Scientist: The target is a nuclear transport factor 2 family protein from Priestia megaterium: MNYLPLSIGGFFQFANDNNYKNFMGVFTKDAYVFDEKKKIKGIEAIEKWSENAIFNPNVKFKIKNYTEQGDRITVTVEVDGDFDKTDLPSPLLIDHRFKLRSGKIEELICSETKHITS

The starting nanobody, numbered sequentially, is: QVQLVESGGGLVQAGGSLRLSCAASGATFSLYNMTWFRQAPGKEREFVAAVGLRRPETTYLPSVKGRFTISRDNAKNTVYLQMSSLKPEDTAVYYCGGFSFDLDSGGDIKTYWGQGTQVTVSS

Structure prediction before any mutation:
């Protein structure tokens, strides 16, 4: 059964729909995002981050998998958009690891999905 | 194809109550997180309440918490918004929305919206 918590589903739904305002509603006021080794804290900084990382490059997500461990949910998504894909995997897979507080996103950590070699 | 149809809106005095319904058709209702939004004239669309597939998960706009209750009846493919202690600032078109994705179809994310039902609260 395909199911995500409401705020996490909203993150990807509103991003794909270019719904800038409701996208920001999925975060707590004191949320932070950790992306590309940068810590982005608070609603104003996250809004600027989302413009640069998601909306301006017209990023679209496809949900490939999700797992839950403790109080965190990791969603693996295929990411496409208007960015330079030279030297990137095809498809590009990014783990989005979420922690929620009262149903909203308190923490998001983005990392490239690691492949297991055997 | 999923369709969402809202009903139950109308004109009500301040302090009154209304119950909105959102009937889903197209046979995949159990896969959708369901949401109510509202839009007043000249204002942006505003999140009101959401209910997840698993029963305990609900969220509310802070200004309606305690006055509005969202629920879903999966057997009837219907989501409800019970509104009480209504205020003039609750006046808006209320929209039902649904969200789904399908891991077996490449993980595509799909969003569905109804056409809305008008709620008018007179002072």
């Amino acid at each position: 059964m395909n199911y995500l918590p409401l705020s996490i589903g909203g993150f990807f739904q509103f991003a794909n729909d270019n719904n800038y305002k409701n996208f920001m509603g999925v975060f707590t006021k004191d949320a932070y995002v950790f992306d590309e080794k940068k810590k982005i804290k608070g609603i104003e900084a996250i809004e600027k981050w989302s413009e640069n990382a998601i909306f301006n490059p017209n990023v679209k997500f496809k949900i490939k998998n999700y797992t839950e461990q403790g109080d965190r949910i990791t969603v693996t998504v295929e990411v496409d958009g208007d960015f330079d894909k030279t030297d990137l995997p095809s498809p590009l897979l990014i783990d989005h690891r979420f922690k929620l507080r009262s149903g909203k996103i308190e923490e998001l950590i983005c990392s490239e999905t690691k492949h297991i070699t055997s | 194809q999923v369709q969402l149809v809202e009903s139950g809106g109308g004109l009500v005095q301040a302090g009154g109550s209304l119950r909105l319904s959102c009937a889903a058709s197209g046979a995949t209702f159990s896969l959708y997180n369901m949401t109510w939004f509202r839009q007043a004239p000249g204002k942006e669309r505003e999140f009101v309440a959401a209910v997840g597939l698993r029963r305990p998960e609900t969220t509310y706009l802070p200004s309606v918490k305690g006055r509005f209750t969202i629920s879903r009846d999966n057997a009837k493919n219907t989501v409800y918004l019970q509104m009480s202690s209504l205020k003039p600032e609750d006046t808006a078109v209320y929209y039902c929305g649904g969200f789904s994705f399908d891991l077996d179809s490449g993980g595509d994310i799909k969003t569905y919206w109804g056409q809305g039902t008008q709620v008018t609260v007179s002072s």

All structures and outcomes here are computed, not measured.

What happens with L to W at position 53, G to I at 107 and I to Y at 109?

Colleague: Binder L53 touches target M1, G107 forms a backbone hydrogen bond with target I63, and I109 meets target F12, F61 and I63. Predicted binding is much weaker, with no reliable pose. Added bulk may crowd the interface, but no single edit can be blamed.

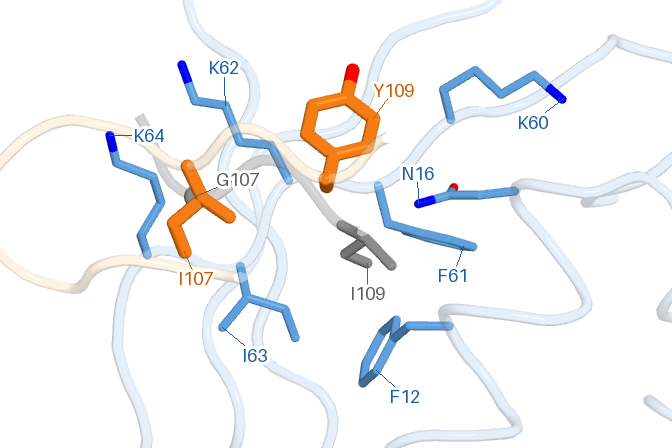
The edits at 107 and 109 near target F12, F61 and I63, with old side chains gray, new ones orange and target residues blue. These views use one predicted model apiece and draw its polar contacts as dashes; a bond that most other predictions lack is treated as absent in the text.

Scientist: And R to F at position 54, E to G at 57 and T to S at 111?

Colleague: R54 touches target Y3, while E57 hydrogen-bonds to target Y3 and L6, and T111 to target D17. The variant ranks lower. Its placement is uncertain, though losing glutamate's bonds could contribute.

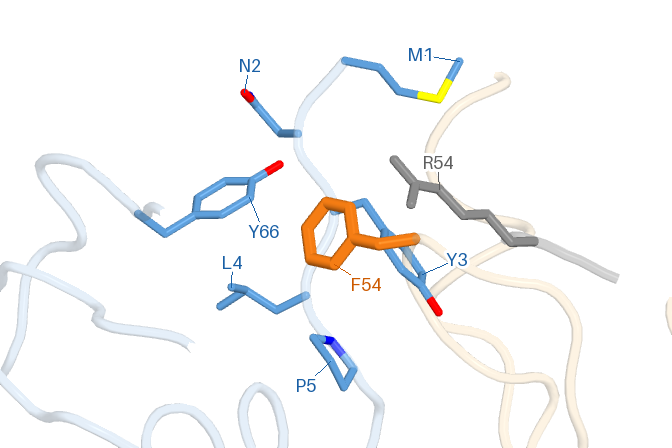
R to F at 54, overlaid on the earlier pose near target Y3.

Scientist: What about F to L at position 101?

Colleague: The ring rests against target N2, L4, I63 and Y66. Predicted affinity decreases. No dependable pose shows why, so this may not be a general need for a ring.

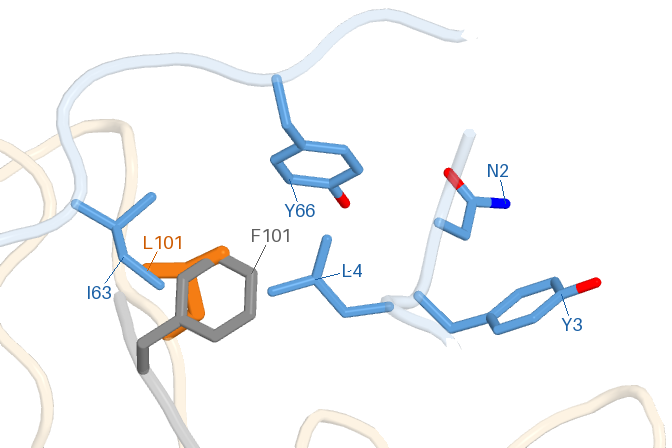
F to L at 101 beside target L4, I63 and Y66.

Scientist: Take V to I at position 51, G to V at 106 and T to Y at 111.

Colleague: V51 grazes target L6, G106's backbone bonds to target K64, and T111 contacts target Q13 and D17. The predicted effect is strongly negative, and the pose unresolved. Valine might strain the CDR3 loop, but the edits are confounded.

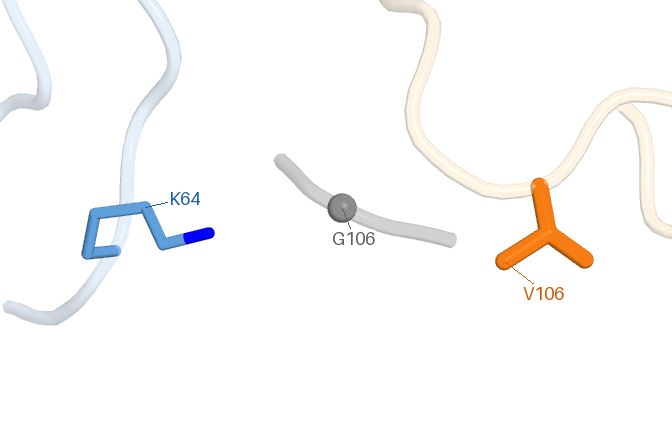
G to V at 106, overlaid on the earlier pose near target K64.

Scientist: How does G to F at position 107 fare?

Colleague: This glycine pairs backbone to backbone with target I63. The variant ranks far lower and has no trustworthy pose. Pairing so closely with the target's strand may leave no room for a side chain.

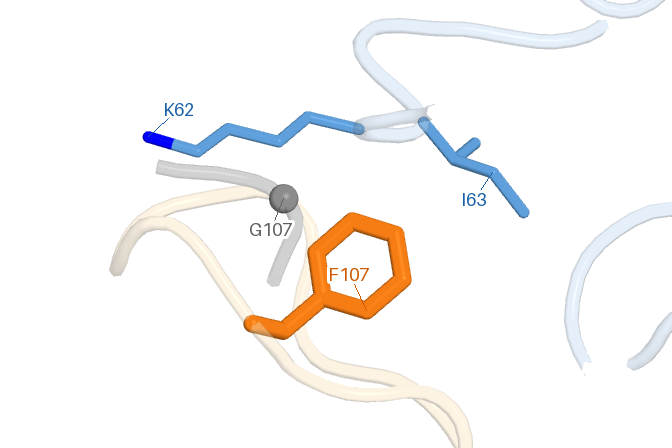
G to F at 107 near target K62 and I63.

Scientist: And T to I at position 111?

Colleague: Threonine touches target Q13 and hydrogen-bonds to D17. Predicted affinity drops sharply. The geometry is uncertain, but isoleucine has no hydroxyl to offer that aspartate.

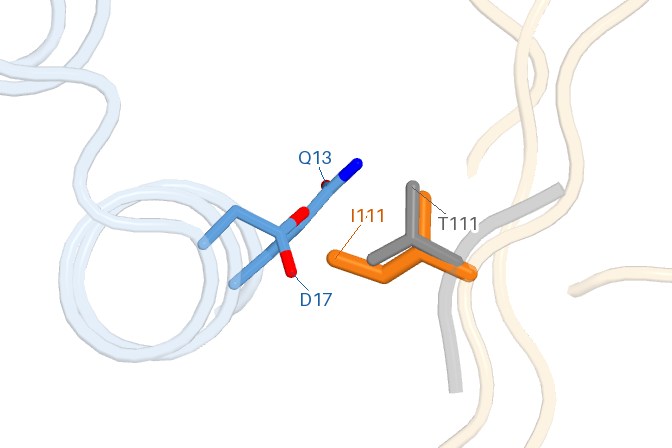
T to I at 111, overlaid on the earlier pose near target Q13 and D17.

Scientist: What of G to R at position 107?

Colleague: Again the starting contact is the backbone bond to target I63. This is predicted to be highly deleterious, without a credible pose. Both aromatic and charged replacements lose, suggesting glycine's smallness or flexibility matters.

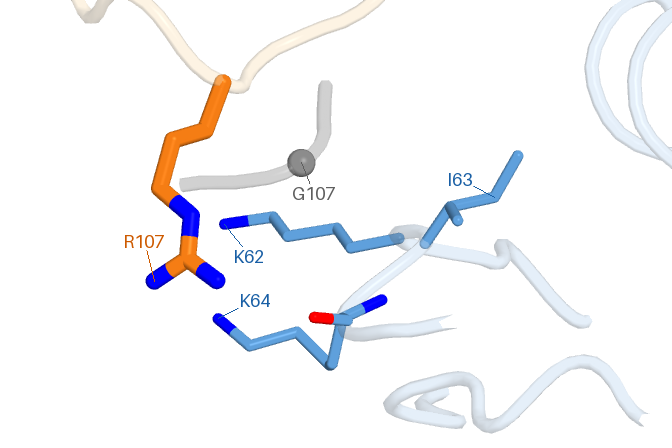
G to R at 107, overlaid on the earlier pose near target K62, I63 and K64.

Scientist: Suppose we take F to H at position 101.

Colleague: Phenylalanine lies against target L4, I63 and Y66, a largely nonpolar patch. Predicted binding is far weaker. No pose is dependable, but histidine may be too polar here.

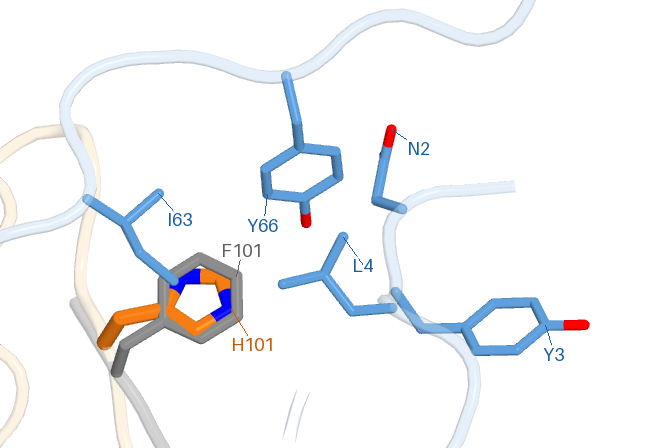
F to H at 101 beside target L4, I63 and Y66.

Scientist: And R to L at position 54?

Colleague: Arginine leans on target Y3. The predicted effect is negative. With the placement unclear, I can only suggest that leucine lacks arginine's reach and polar tip.

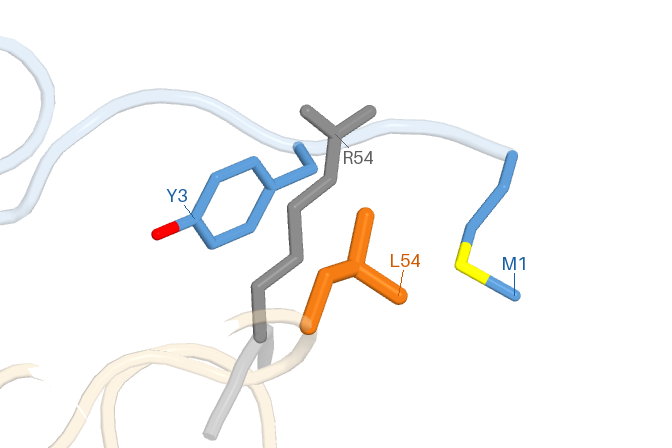
R to L at 54, overlaid on the earlier pose near target M1 and Y3.

Scientist: What does F to L at position 99 do?

Colleague: The ring covers G9 and Q13 on a target helix. This ranks lower, with no settled pose. A flat ring may fit better over the glycine.

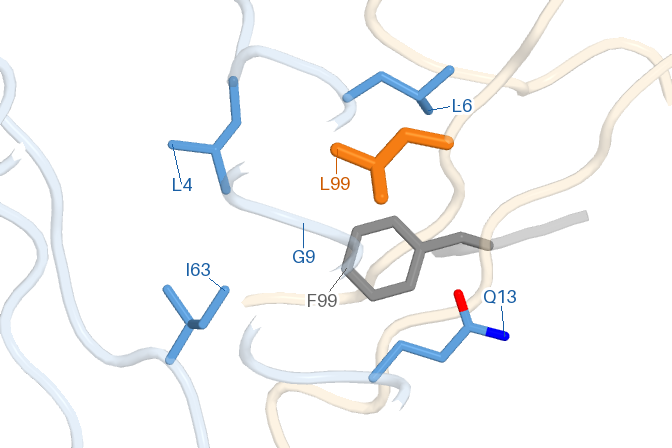
F to L at 99 near target G9 and Q13.

Scientist: What about F to S at position 29?

Colleague: This CDR1 residue makes no consistent target contact. Predicted affinity increases greatly, and the variant becomes the working design. Serine makes no consistent contact either, though binder F47 gains a backbone hydrogen bond to target N22. The effect is presumably indirect, perhaps through loop shape.

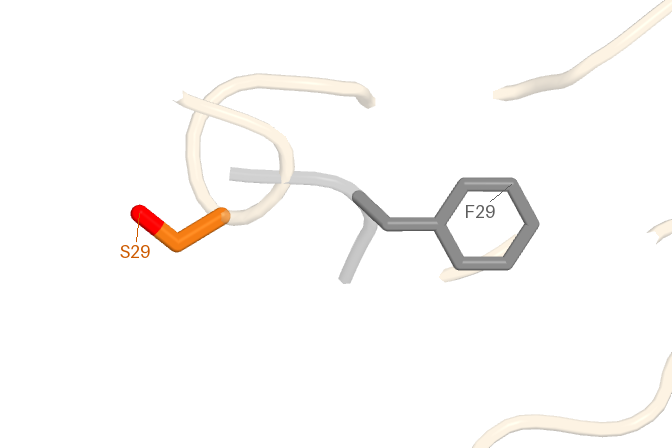
F to S at 29, with the old binder overlaid on the new pose and no target residue nearby.

Scientist: From there, F to V at position 101?

Colleague: The ring now meets target L4, I63 and Y66. The edit is predicted to be neutral and is not kept. Valine reaches only I63, and some contacts elsewhere lapse, so this design apparently tolerates a smaller nonpolar residue.

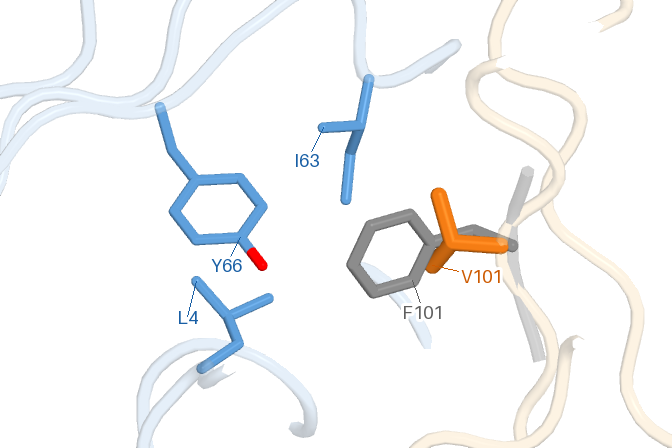
F to V at 101 beside target L4, I63 and Y66.

Scientist: Consider Y to Q at position 32, N to Y at 33 and F to L at 101.

Colleague: Y32 touches target Y3 and hydrogen-bonds to Y66, N33 touches target L6, and F101 sits as before. Predicted binding is stronger, making this the working design. Q32 only skims the target, and L101 retains target I63 and Y66. Y33 lies along the target helix, hydrogen-bonding to Q13 and the backbone of G9 and G10. That could explain the gain, but no variant isolates it. Leucine lost out alone earlier, so context seems to matter.

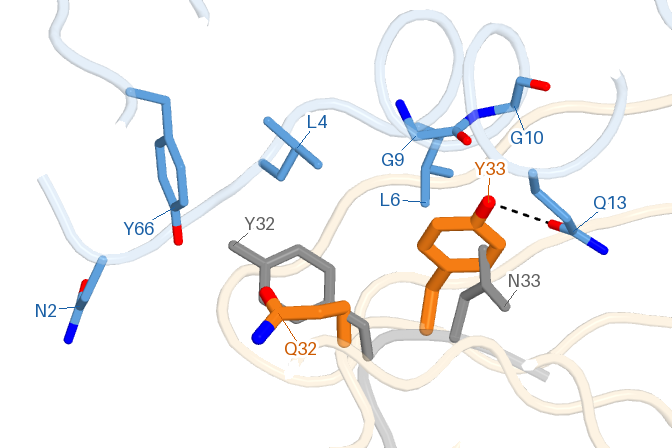
The edits at 32 and 33 near target L6, G9, G10, Q13 and Y66.

Scientist: Then Y to E at position 33, R to N at 55 and L to T at 103?

Colleague: Y33 has those helix contacts, R55 touches target Y3, and L103 touches target I63. The variant ranks far lower, with no convincing pose. Each edit shrinks a contacting side chain, so any could be responsible.

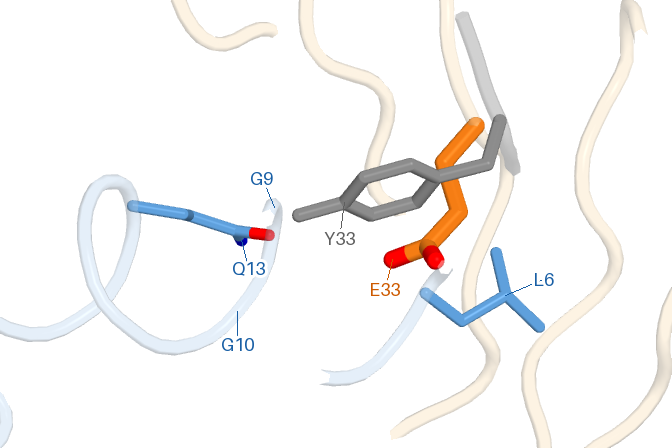
Y to E at 33, overlaid on the earlier pose near target L6, G9, G10 and Q13.

Scientist: How about G to W at position 52, I to F at 109 and T to Y at 111?

Colleague: G52 brushes target L6, I109 touches target I63, and T111 bonds to target D17. Predicted affinity falls steeply. The pose changes: W52 reaches target N2, F109 spreads over target F12, Q13 and F61 to I63, and Y111 meets target L6 and Q13. The large rings may force a poorer arrangement.

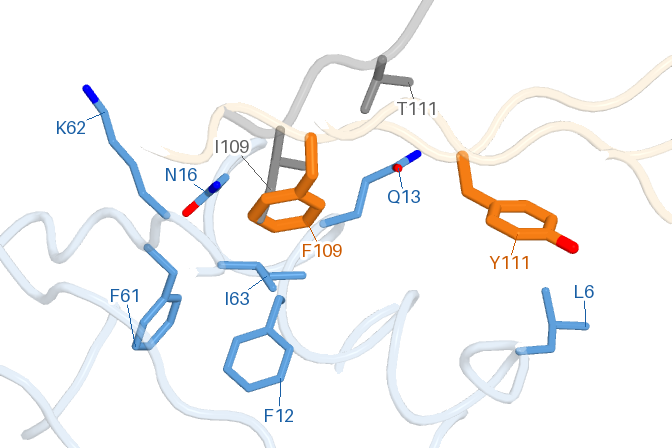
The edits at 109 and 111 near target L6, F12, Q13 and I63.

Scientist: And G to S at position 52?

Colleague: Glycine makes just that light contact with target L6. The edit is predicted to be beneficial and joins the working design. Serine only grazes target Y3 and L6, while binder I109 gains target F12 and N16, and E57 loses some packing against target Y3. A subtle repositioning is plausible, but the contacts don't settle it.

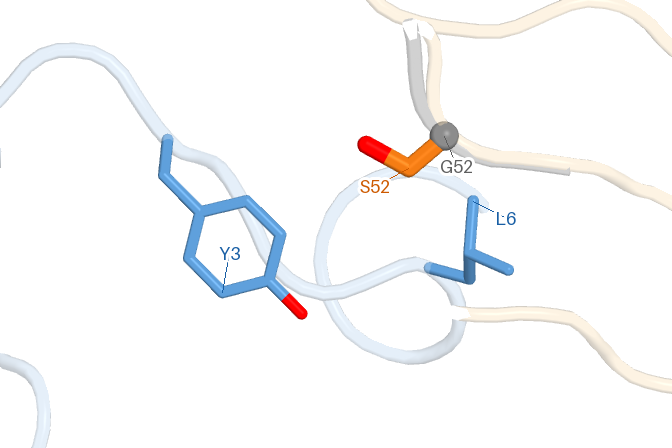
G to S at 52 near target Y3 and L6.

Scientist: What about D to W at position 108?

Colleague: Aspartate forms a salt bridge with target K62. The predicted effect is strongly negative. Tryptophan still touches the lysine, and binder I109 loses target N16. Packing probably cannot replace the charge pairing.

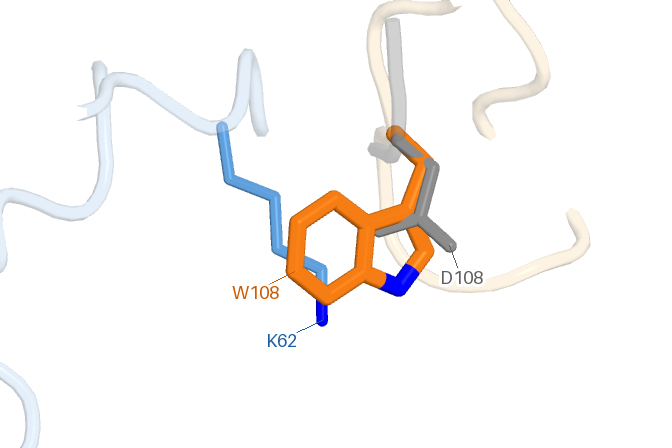
D to W at 108 beside target K62.

Scientist: And T to A at position 111?

Colleague: Its hydroxyl bonds to target D17. Predicted binding is weaker. Alanine hardly reaches target Q13 or D17, and binder I109 loses target F12 and N16. Threonine's bond may steady this end of the loop.

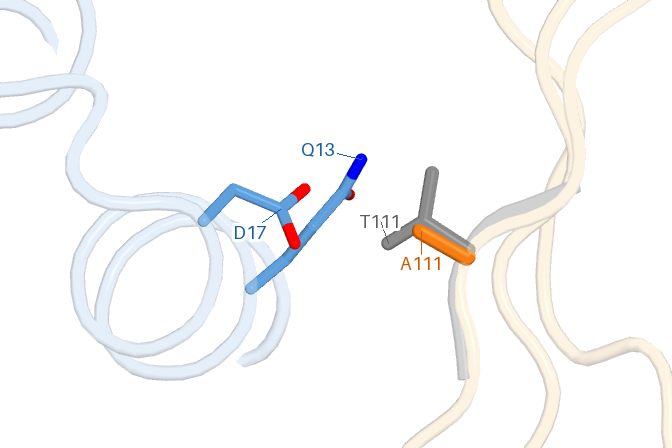
T to A at 111 near target Q13 and D17.

Scientist: Which design is best overall?

Colleague: The working design with S29, Q32, Y33, S52 and L101. It ranks far above the start, and its interface is confidently predicted: QVQLVESGGGLVQAGGSLRLSCAASGATSSLQYMTWFRQAPGKEREFVAAVSLRRPETTYLPSVKGRFTISRDNAKNTVYLQMSSLKPEDTAVYYCGGFSLDLDSGGDIKTYWGQGTQVTVSS

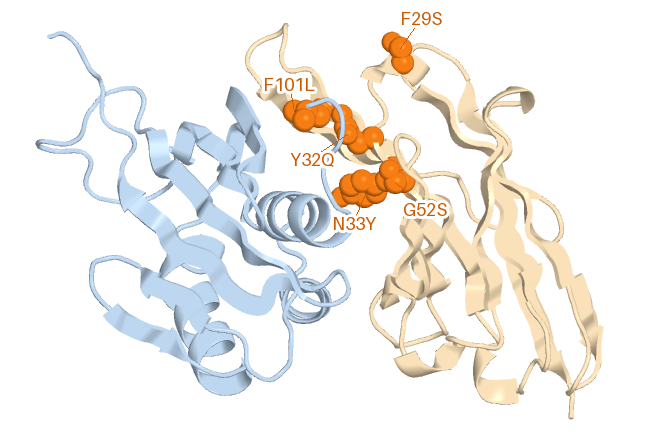
The final complex, with target pale blue, binder pale orange and changed side chains as orange spheres.

Scientist: So what does this target want from a binder?

Colleague: Along the target's strand, the predictions favor glycine at binder 107 for backbone pairing with I63, and an acidic residue at 108 facing K62. Nonpolar residues at binder 101, 103 and 109 cover target I63, with some latitude in size at 101.

On the target's helix, they favor binder F99 against Q13, T111 bonding to D17 and, with less direct evidence, Y33 along G9 to Q13. Binder R54 and E57 supply hydrogen bonds near the target's N-terminus. Serine is favored at binder 29 and 52, apparently indirectly.

Predicted liabilities include large side chains at 107, histidine at 101, losing the charge at 108 or the hydroxyl at 111, and adding several bulky residues at once.